# Substitutions in a nanobody designed against a DUF5753 protein

The target is a DUF5753 domain-containing protein from Actinosynnema sp. ALI-1.44.

Target sequence: MVLRKRNPLHIHTLIDEAALRRIIGTRAVMVDQLDHLVEMAKMANVTIQVLPLDLCTPGPYSGTMILLSYPESDEPDSAYVESMAGGETIGDDAVVATLSNVWEDIAAAAPSPQKSIKAIKAIRGEHAGR

Starting nanobody, numbered sequentially along the chain: QVQLVESGGGSVQAGGSLRLSCAASGSTDNIAVSGWFRQAPGKEREGVAALLRNGGDTYYADSVKGRFTVSLDNAKNTVYLQMNSLKPEDTALYYCAAKVILGGKYLRPESYKYWGQGTQVTVSA

Backbone model:
């Protein structure tokens, strides 16, 4: 495959702090997963924000919310949401637009991406030290 | 949560240059994308340029490529639009805009949540 300038995928992820603290598997597994998040956040086309436990989120959902876009293409954006029934990818333009508008408000109130990475590292240290 | 104030508009003869400024205040650390838009009388608002705050990638409308440059001064929380080789068809009210969510279509006005009030640019023949 010949690589050339492309319209790469752009990803914005909102992660509930509870999801970073709940132990799935072992604390060592949690440490590895949090290290992976920190590595992903180094990519220019990836933004990660943590939603603190005291931040009110609209609606009945929690966990991870992701917006996926090809910004220079006519290809529609999509959204991924986690629910109690598992993850769901949403492609309906009207629904994605509604979610994106709500997510803008949540993301504006949440800690910056830089502060979010510091929070992830702090929680990682808590898992590692216990 | 984000306030944007444009400045630097004015009148200039064709072929001239102007630099627009957009000062941001409030929750500026959360801004992912900054954009410049324009609206001529009787026309819809159109995308001119956009800049990703992280990494510095830039996007331009075809009509301004090679003539306009968007840039950021992080220390001043100010985004600039350098407009060179101006033409009468560049005459418009210029707006800066910002969005917190990375993604969407960066030259589409409906992708942006925060807007300035605009600064007039007039280019005479």
């Amino acid at each position: 495959m010949v690589l050339r300038k492309r319209n790469p995928l752009h990803i914005h992820t909102l992660i509930d702090e509870a999801a970073l603290r709940r132990i799935i598997g072992t604390r060592a597994v949690m440490v590895d997963q949090l290290d992976h998040l920190v590595e992903m956040a180094k990519m220019a086309n990836v933004t990660i924000q943590v939603l603190p436990l005291d931040l009110c989120t609209p609606g009945p959902y929690s966990g991870t919310m992701i917006l996926l876009s090809y910004p220079e293409s006519d290809e529609p954006d999509s959204a991924y949401v986690e629910s109690m029934a598992g993850g769901e990818t949403i492609g309906d333009d009207a629904v994605v637009a509604t979610l994106s508008n709500v997510w803008e408000d949540i993301a504006a109130a949440a800690p910056s991406p830089q502060k979010s990475i510091k929070a992830i590292k702090a929680i990682r240290g808590e898992h590692a030290g216990r | 949560q984000v306030q944007l104030v444009e400045s630097g508009g004015g009148s200039v003869q064709a072929g001239g240059s102007l630099r627009l400024s957009c000062a941001a205040s409030g929750s500026t650390d959360n801004i992912a994308v900054s954009g410049w838009f324009r609206q001529a009388p009787g026309k819809e608002r159109e995308g001119v340029a956009a800049l990703l705050r992280n990494g510095g990638d830039t996007y331009y409308a075809d009509s301004v490529k090679g003539r306009f440059t968007v840039s950021l001064d992080n220390a001043k929380n100010t985004v600039y639009l350098q407009m060179n080789s101006l033409k009468p068809e560049d005459t418009a009210l210029y707006y800066c805009a910002a969005k917190v969510i990375l993604g969407g279509k960066y030259l589409r006005p409906e992708s942006y949540k925060y807007w300035g009030q605009g600064t007039q640019v007039t280019v005479s023949a």

However plausible, the structures and binding effects described here are computed predictions, not measurements.

## I101Y and K105W

With I101Y and K105W in CDR3, computed binding goes down. The nanobody's Ile101 originally rests against target His12, Leu67 and Trp103, while its Lys105 forms a salt bridge with target Asp77. The mutant docks differently, giving up these contacts, perhaps because the rings fit the original arrangement poorly. The starting design remains the baseline.

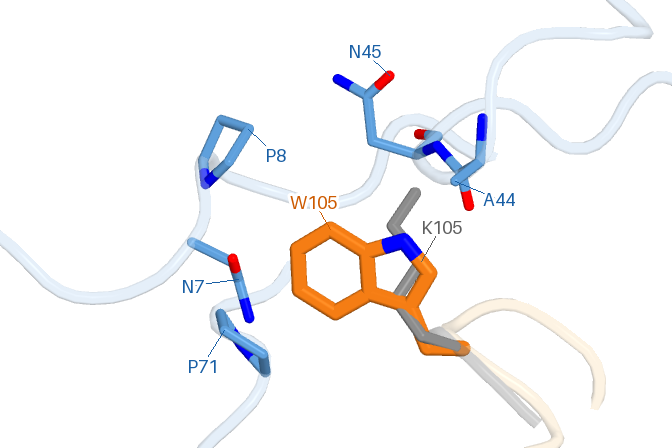
K105W near target Pro8, Ala44, Asn45 and Pro71, with the old binder overlaid on the new pose (old side chain gray, new orange, target residues blue). Throughout, dashed lines are the polar contacts of just the one model drawn; only those that persist from model to model count as bonds in the text.

## Y59S, V100S and G104S

Combining Y59S in CDR2 with V100S and G104S in CDR3 is expected to hurt badly. In the baseline, Tyr59 leans on target Glu72, and Val100 covers target Ala107 and Ala108. Small, polar serines may lose that packing, but no reliable complex emerges to show it.

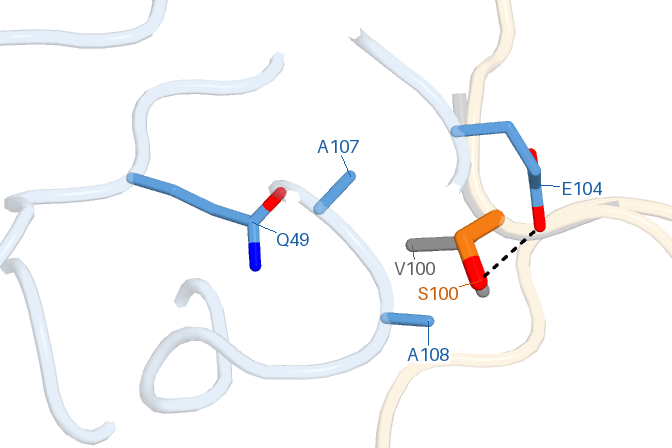
V100S beside target Glu104, Ala107 and Ala108.

## N30P, L102G and Y106I

The N30P, L102G and Y106I mutant is predicted to bind far worse. Asn30 in CDR1 normally hydrogen-bonds to the target backbone around Ala107, while CDR3's Leu102 meets target His12 and its Tyr106 hydrogen-bonds to target His10. The replacements remove the side chains behind these contacts, and the nanobody's placement becomes uncertain.

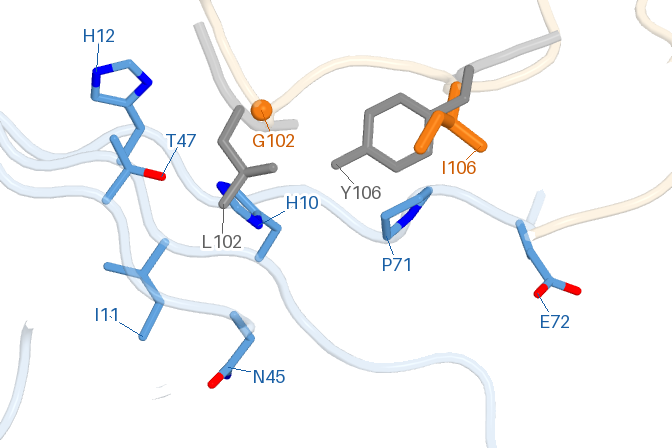
L102G and Y106I near target His10, His12, Thr47 and Pro71.

## V100Y and K113R

Computed binding goes up with V100Y and K113R in CDR3. The nanobody's Tyr100 still covers target Ala107 and Ala108, and now also lies against Glu104 on that helix. Its Arg113 keeps the salt bridge to target Asp105 and adds a hydrogen bond to the backbone of target Asn101. Either could offset the salt bridge lost between nanobody Lys99 and target Glu104. Both substitutions enter the baseline.

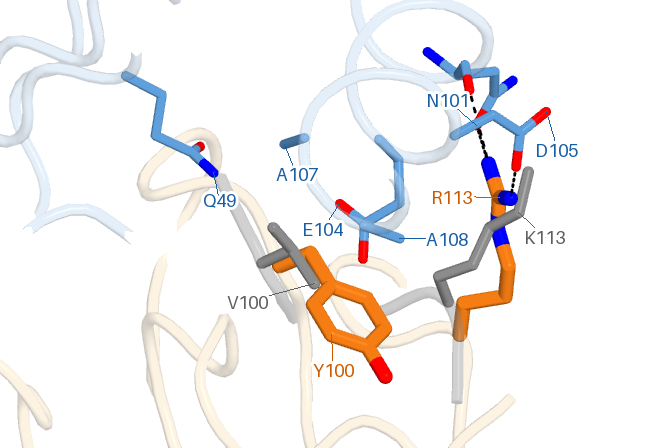
V100Y and K113R along target Asn101, Glu104, Asp105 and Ala108.

## D29R and G103M

Pairing D29R in CDR1 with G103M in CDR3 is expected to hurt. Nanobody position 29 goes from marginal contact to no lasting partner. Its Met103 reaches target Leu67 and Asp77, but neighboring Gly104 loses its backbone hydrogen bond to that aspartate, suggesting that the extra bulk disturbs the loop.

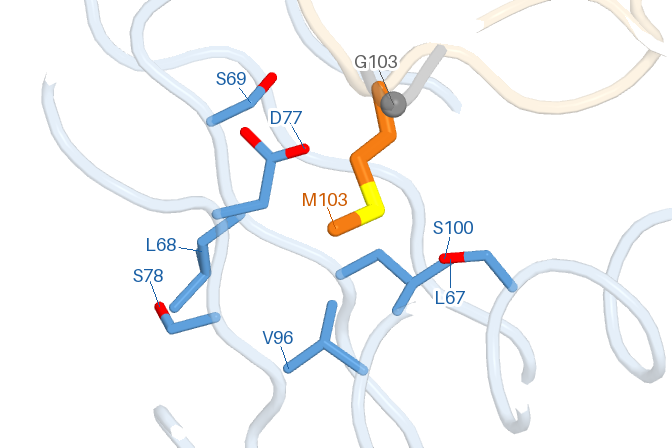
G103M near target Leu67, Ser69 and Asp77.

## G104N and Y106N

Computed binding drops with G104N and Y106N. The nanobody's Asn104 adds hydrogen bonds to target Glu75 and Asp77. Its Asn106, however, trades tyrosine's contacts with target His10 and Pro71 for a hydrogen bond to the proline's backbone. New polar contacts may not repay the lost aromatic packing.

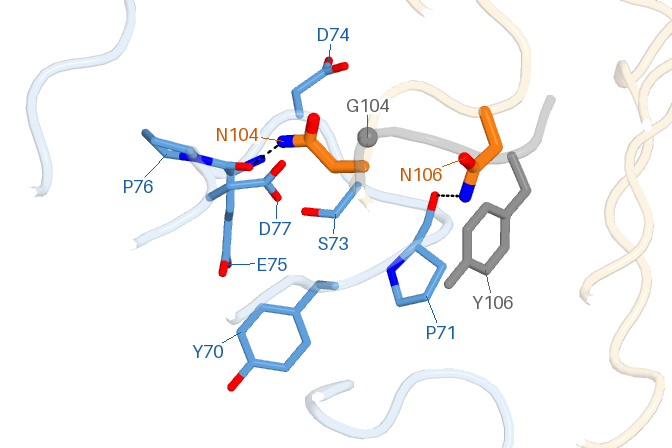
G104N and Y106N beside target Pro71, Glu75 and Asp77.

## G55I and G104F

With G55I in CDR2 and G104F in CDR3, the nanobody is predicted to bind much worse. Its Ile55 settles against target Ala44, and its Phe104 against target Leu67, Asp77, Val96 and Ser100. Both touch more than the glycines do, so the contacts do not explain the decline.

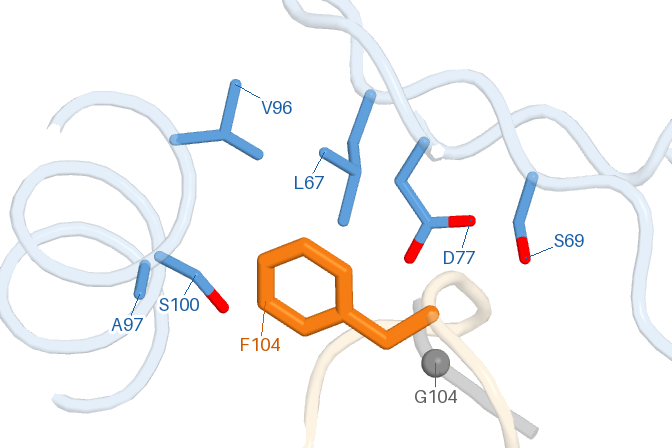
G104F among target Leu67, Asp77, Val96 and Ser100.

## N54K, I101M and G104R

Together, N54K, I101M and G104R are expected to help. Where CDR2's Asn54 only grazes the surface, lysine hydrogen-bonds to the backbone of target Ala41, Met43 and Val46, at a helix end where carbonyls can welcome a positive charge. In CDR3, flexible Met101 keeps isoleucine's partners and extends to target Leu14, while Arg104 lies against target Asp77 and Ala97. Their contributions cannot be separated, and all three join the baseline.

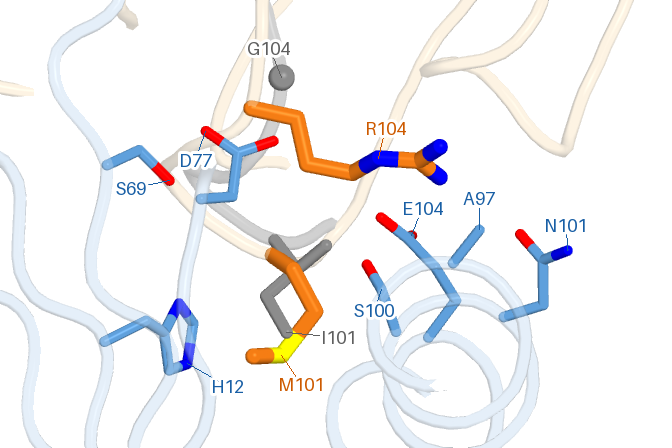
I101M and G104R with target His12, Ser69, Asp77, Ala97 and Glu104.

## N30S, M101N and Y114R

Computed binding falls steeply with N30S, M101N and Y114R. The nanobody's Asn101 loses methionine's packing with target His12, Leu14 and Trp103, a largely hydrophobic patch that probably suits a short amide poorly. Its Ser30 gives up hydrogen bonds around target Ala107, and Arg114 in CDR3 lacks tyrosine's bond to target Asp105.

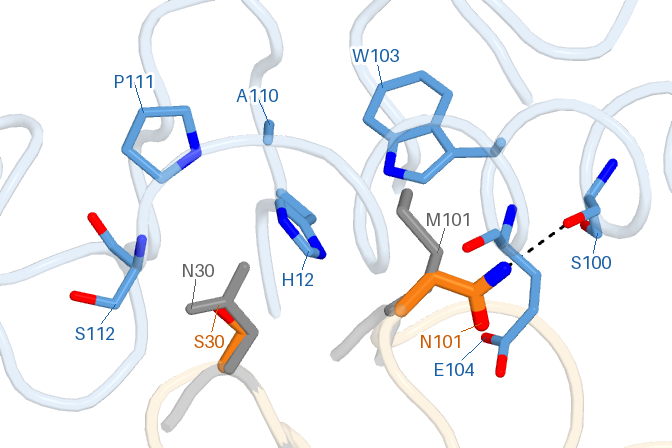
M101N and N30S near target His12, Trp103, Glu104 and Ser112.

## D29F and R113L

D29F and R113L leave predicted binding about the same. The nanobody's Phe29 makes fuller contact with target Ser112, while its Leu113 rests on target Asn101 and Glu104 without bridging to Asp105. That salt bridge may be dispensable, or the new packing may compensate. The baseline stays unchanged.

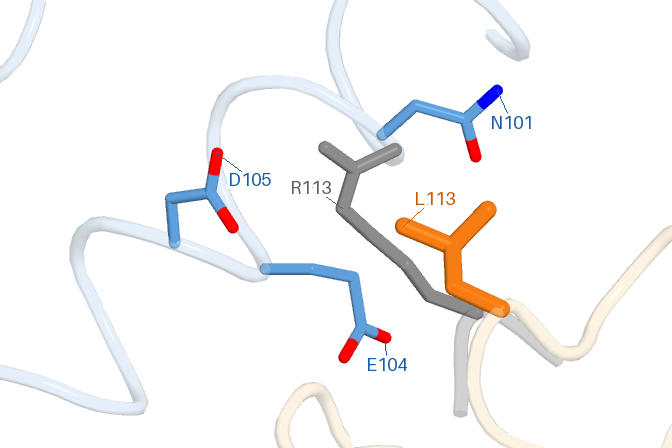
R113L beside target Asn101, Glu104 and Asp105.

## N30S and Y114G

The mutant carrying N30S and Y114G is predicted to bind worse. Serine again misses asparagine's hydrogen bonds to target Ala107, Ala108 and Ala110, and glycine cannot reach target Asp105. The nanobody shifts, suggesting that one or both original residues help position it.

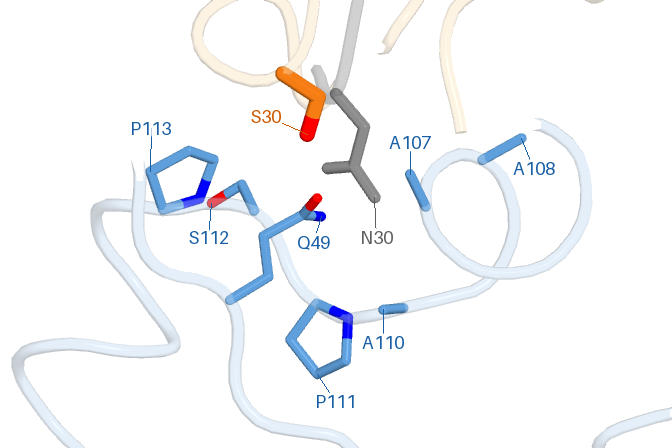
N30S near target Ala107, Ala108, Ala110 and Ser112.

## Y59R and Y100M

Y59R and Y100M send computed binding sharply down. The nanobody's Arg59 gains a salt bridge with target Glu72, and its Met100 keeps tyrosine's partners, though its Tyr114 loses the bond to target Asp105. These modest changes leave the size of the drop unexplained.

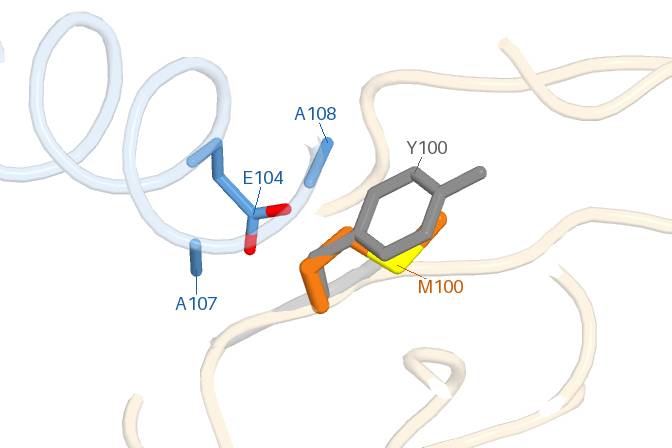
Y100M against target Glu104, Ala107 and Ala108.

## L52F and R113H

Introducing L52F and R113H is expected to hurt. In CDR2, Phe52 reaches target His10, Ala44 and Asn45, where leucine makes little contact. But CDR3's His113, shorter than arginine and mostly uncharged, drops the salt bridge to target Asp105, and nanobody Lys99 loses its own to target Glu104. Together, those losses may outweigh the packing.

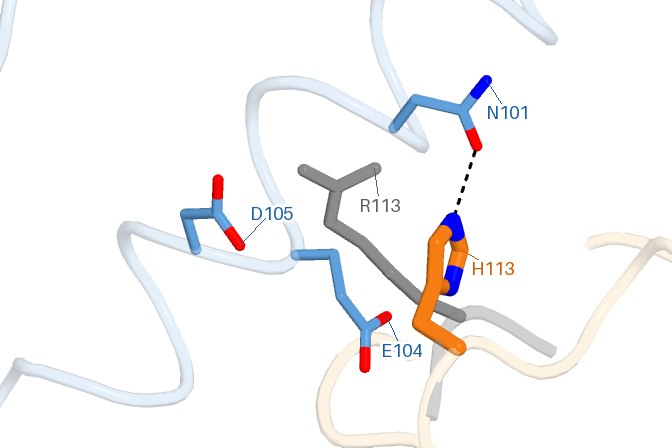
R113H beside target Asn101, Glu104 and Asp105.

## S27F, G55E and Y100R

With S27F, G55E and Y100R, predicted binding is far worse, and the complex cannot be modelled reliably. CDR1's Ser27 and CDR2's Gly55 are peripheral in the baseline, whereas Tyr100 covers target Ala107 and Ala108. Placing a charge over those alanines is one possible cause.

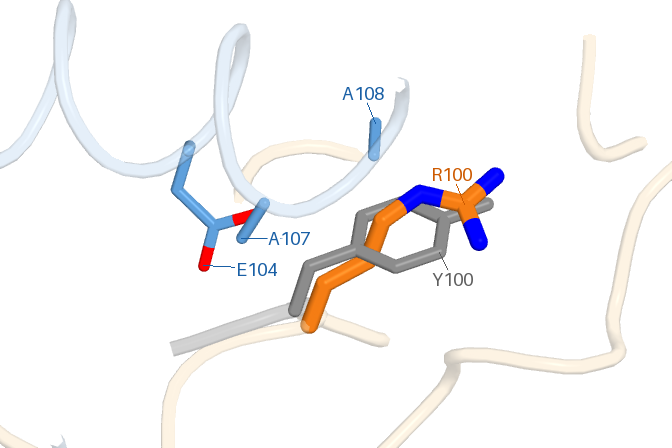
Y100R near target Glu104, Ala107 and Ala108.

## Y59D, G103L and Y114W

Y59D, G103L and Y114W are expected to hurt severely. No dependable docking emerges, so explanations are tentative. Aspartate could repel target Glu72, leucine could crowd the loop near target Leu67, and tryptophan lacks tyrosine's hydroxyl for bonding to target Asp105.

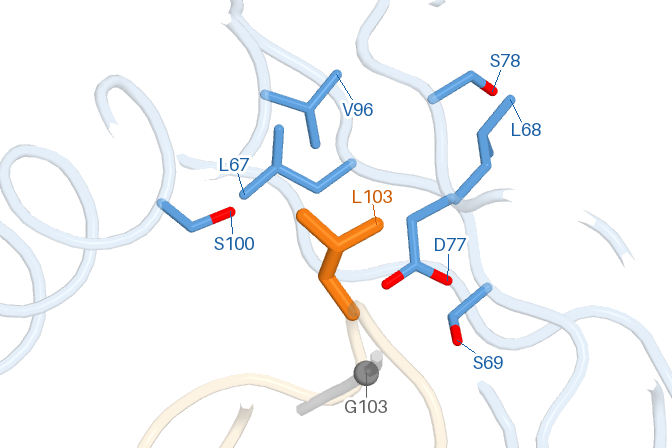
G103L near target Leu67, Ser69 and Asp77.

## M101Y and G103I

Computed binding goes far down with M101Y and G103I. The nanobody's Tyr101 retains methionine's partners, and its Ile103 meets target Leu67. Between them, however, Leu102 loses its packing with target Asn45, Val46 and Thr47, possibly displaced by its bulkier neighbors.

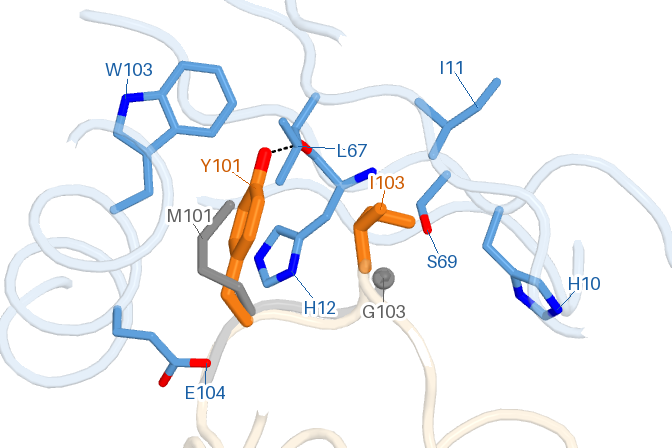
M101Y and G103I among target His12, Leu67, Trp103 and Glu104.

## S111D and R113K

The S111D and R113K mutant is predicted to bind better. In CDR3, Asp111 only brushes target Glu104, as serine does, while the restored Lys113 keeps the bridge to target Asp105 and hydrogen-bonds to the backbone of target Asn101. Elsewhere, nanobody Arg104 gains a salt bridge to target Asp93 and packing with Leu67 and Val96, although nanobody Lys105 loses its bridge to target Asp77. The benefit may therefore be partly indirect. Both substitutions are kept.

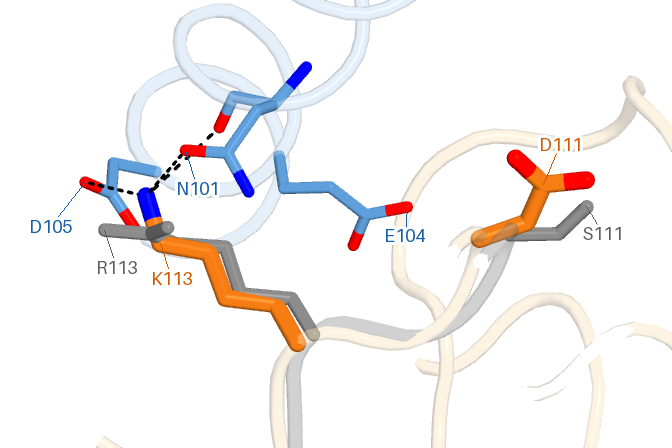
R113K and S111D near target Asn101, Glu104 and Asp105.

## The resulting design

The best design overall carries N54K, V100Y, I101M, G104R and S111D, with position 113 back at lysine. It is predicted to bind far better than the start, with a confidently modelled interface.

Final sequence: QVQLVESGGGSVQAGGSLRLSCAASGSTDNIAVSGWFRQAPGKEREGVAALLRKGGDTYYADSVKGRFTVSLDNAKNTVYLQMNSLKPEDTALYYCAAKYMLGRKYLRPEDYKYWGQGTQVTVSA

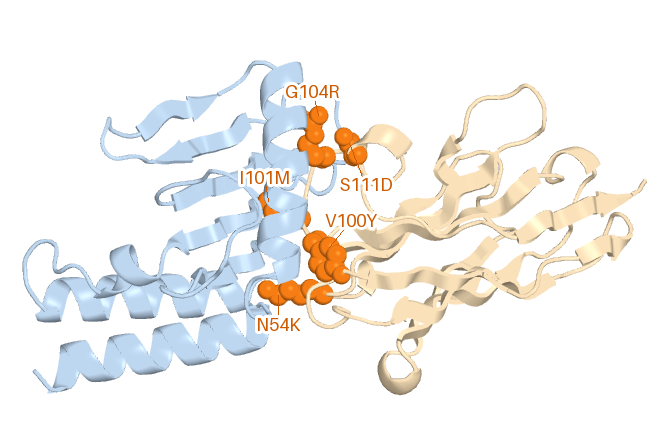
The final complex, with the target pale blue, the nanobody pale orange and side chains that differ from the start as orange spheres.

## What this target wants from a binder

The predictions favor an interface carried by CDR3, though grouped substitutions make each position's preference an inference. At its center, they favor tyrosine at 100 over target Ala107 and Ala108, flexible, hydrophobic methionine at 101 toward target Leu14 and Trp103, and leucine at 102 beside target His12.

Around that center, the models favor long, positive side chains with specific partners: nanobody Lys54 at the target backbone near Ala41, Arg104 at target Asp77 and Asp93, and Lys113 at target Asp105, although leucine at 113 is tolerated alongside D29F. The nanobody's Asn30 and Lys105 supply hydrogen bonds to the target backbone, and its tyrosines at 59, 106 and 114 add packing or polar contacts.

Mutants with lower computed binding argue against tyrosine or asparagine at nanobody position 101, bulk in place of Gly103, serine, asparagine or phenylalanine at 104, and replacing Asn30 or the interface tyrosines. Extra contacts alone do not ensure a better prediction, especially when neighboring residues lose theirs.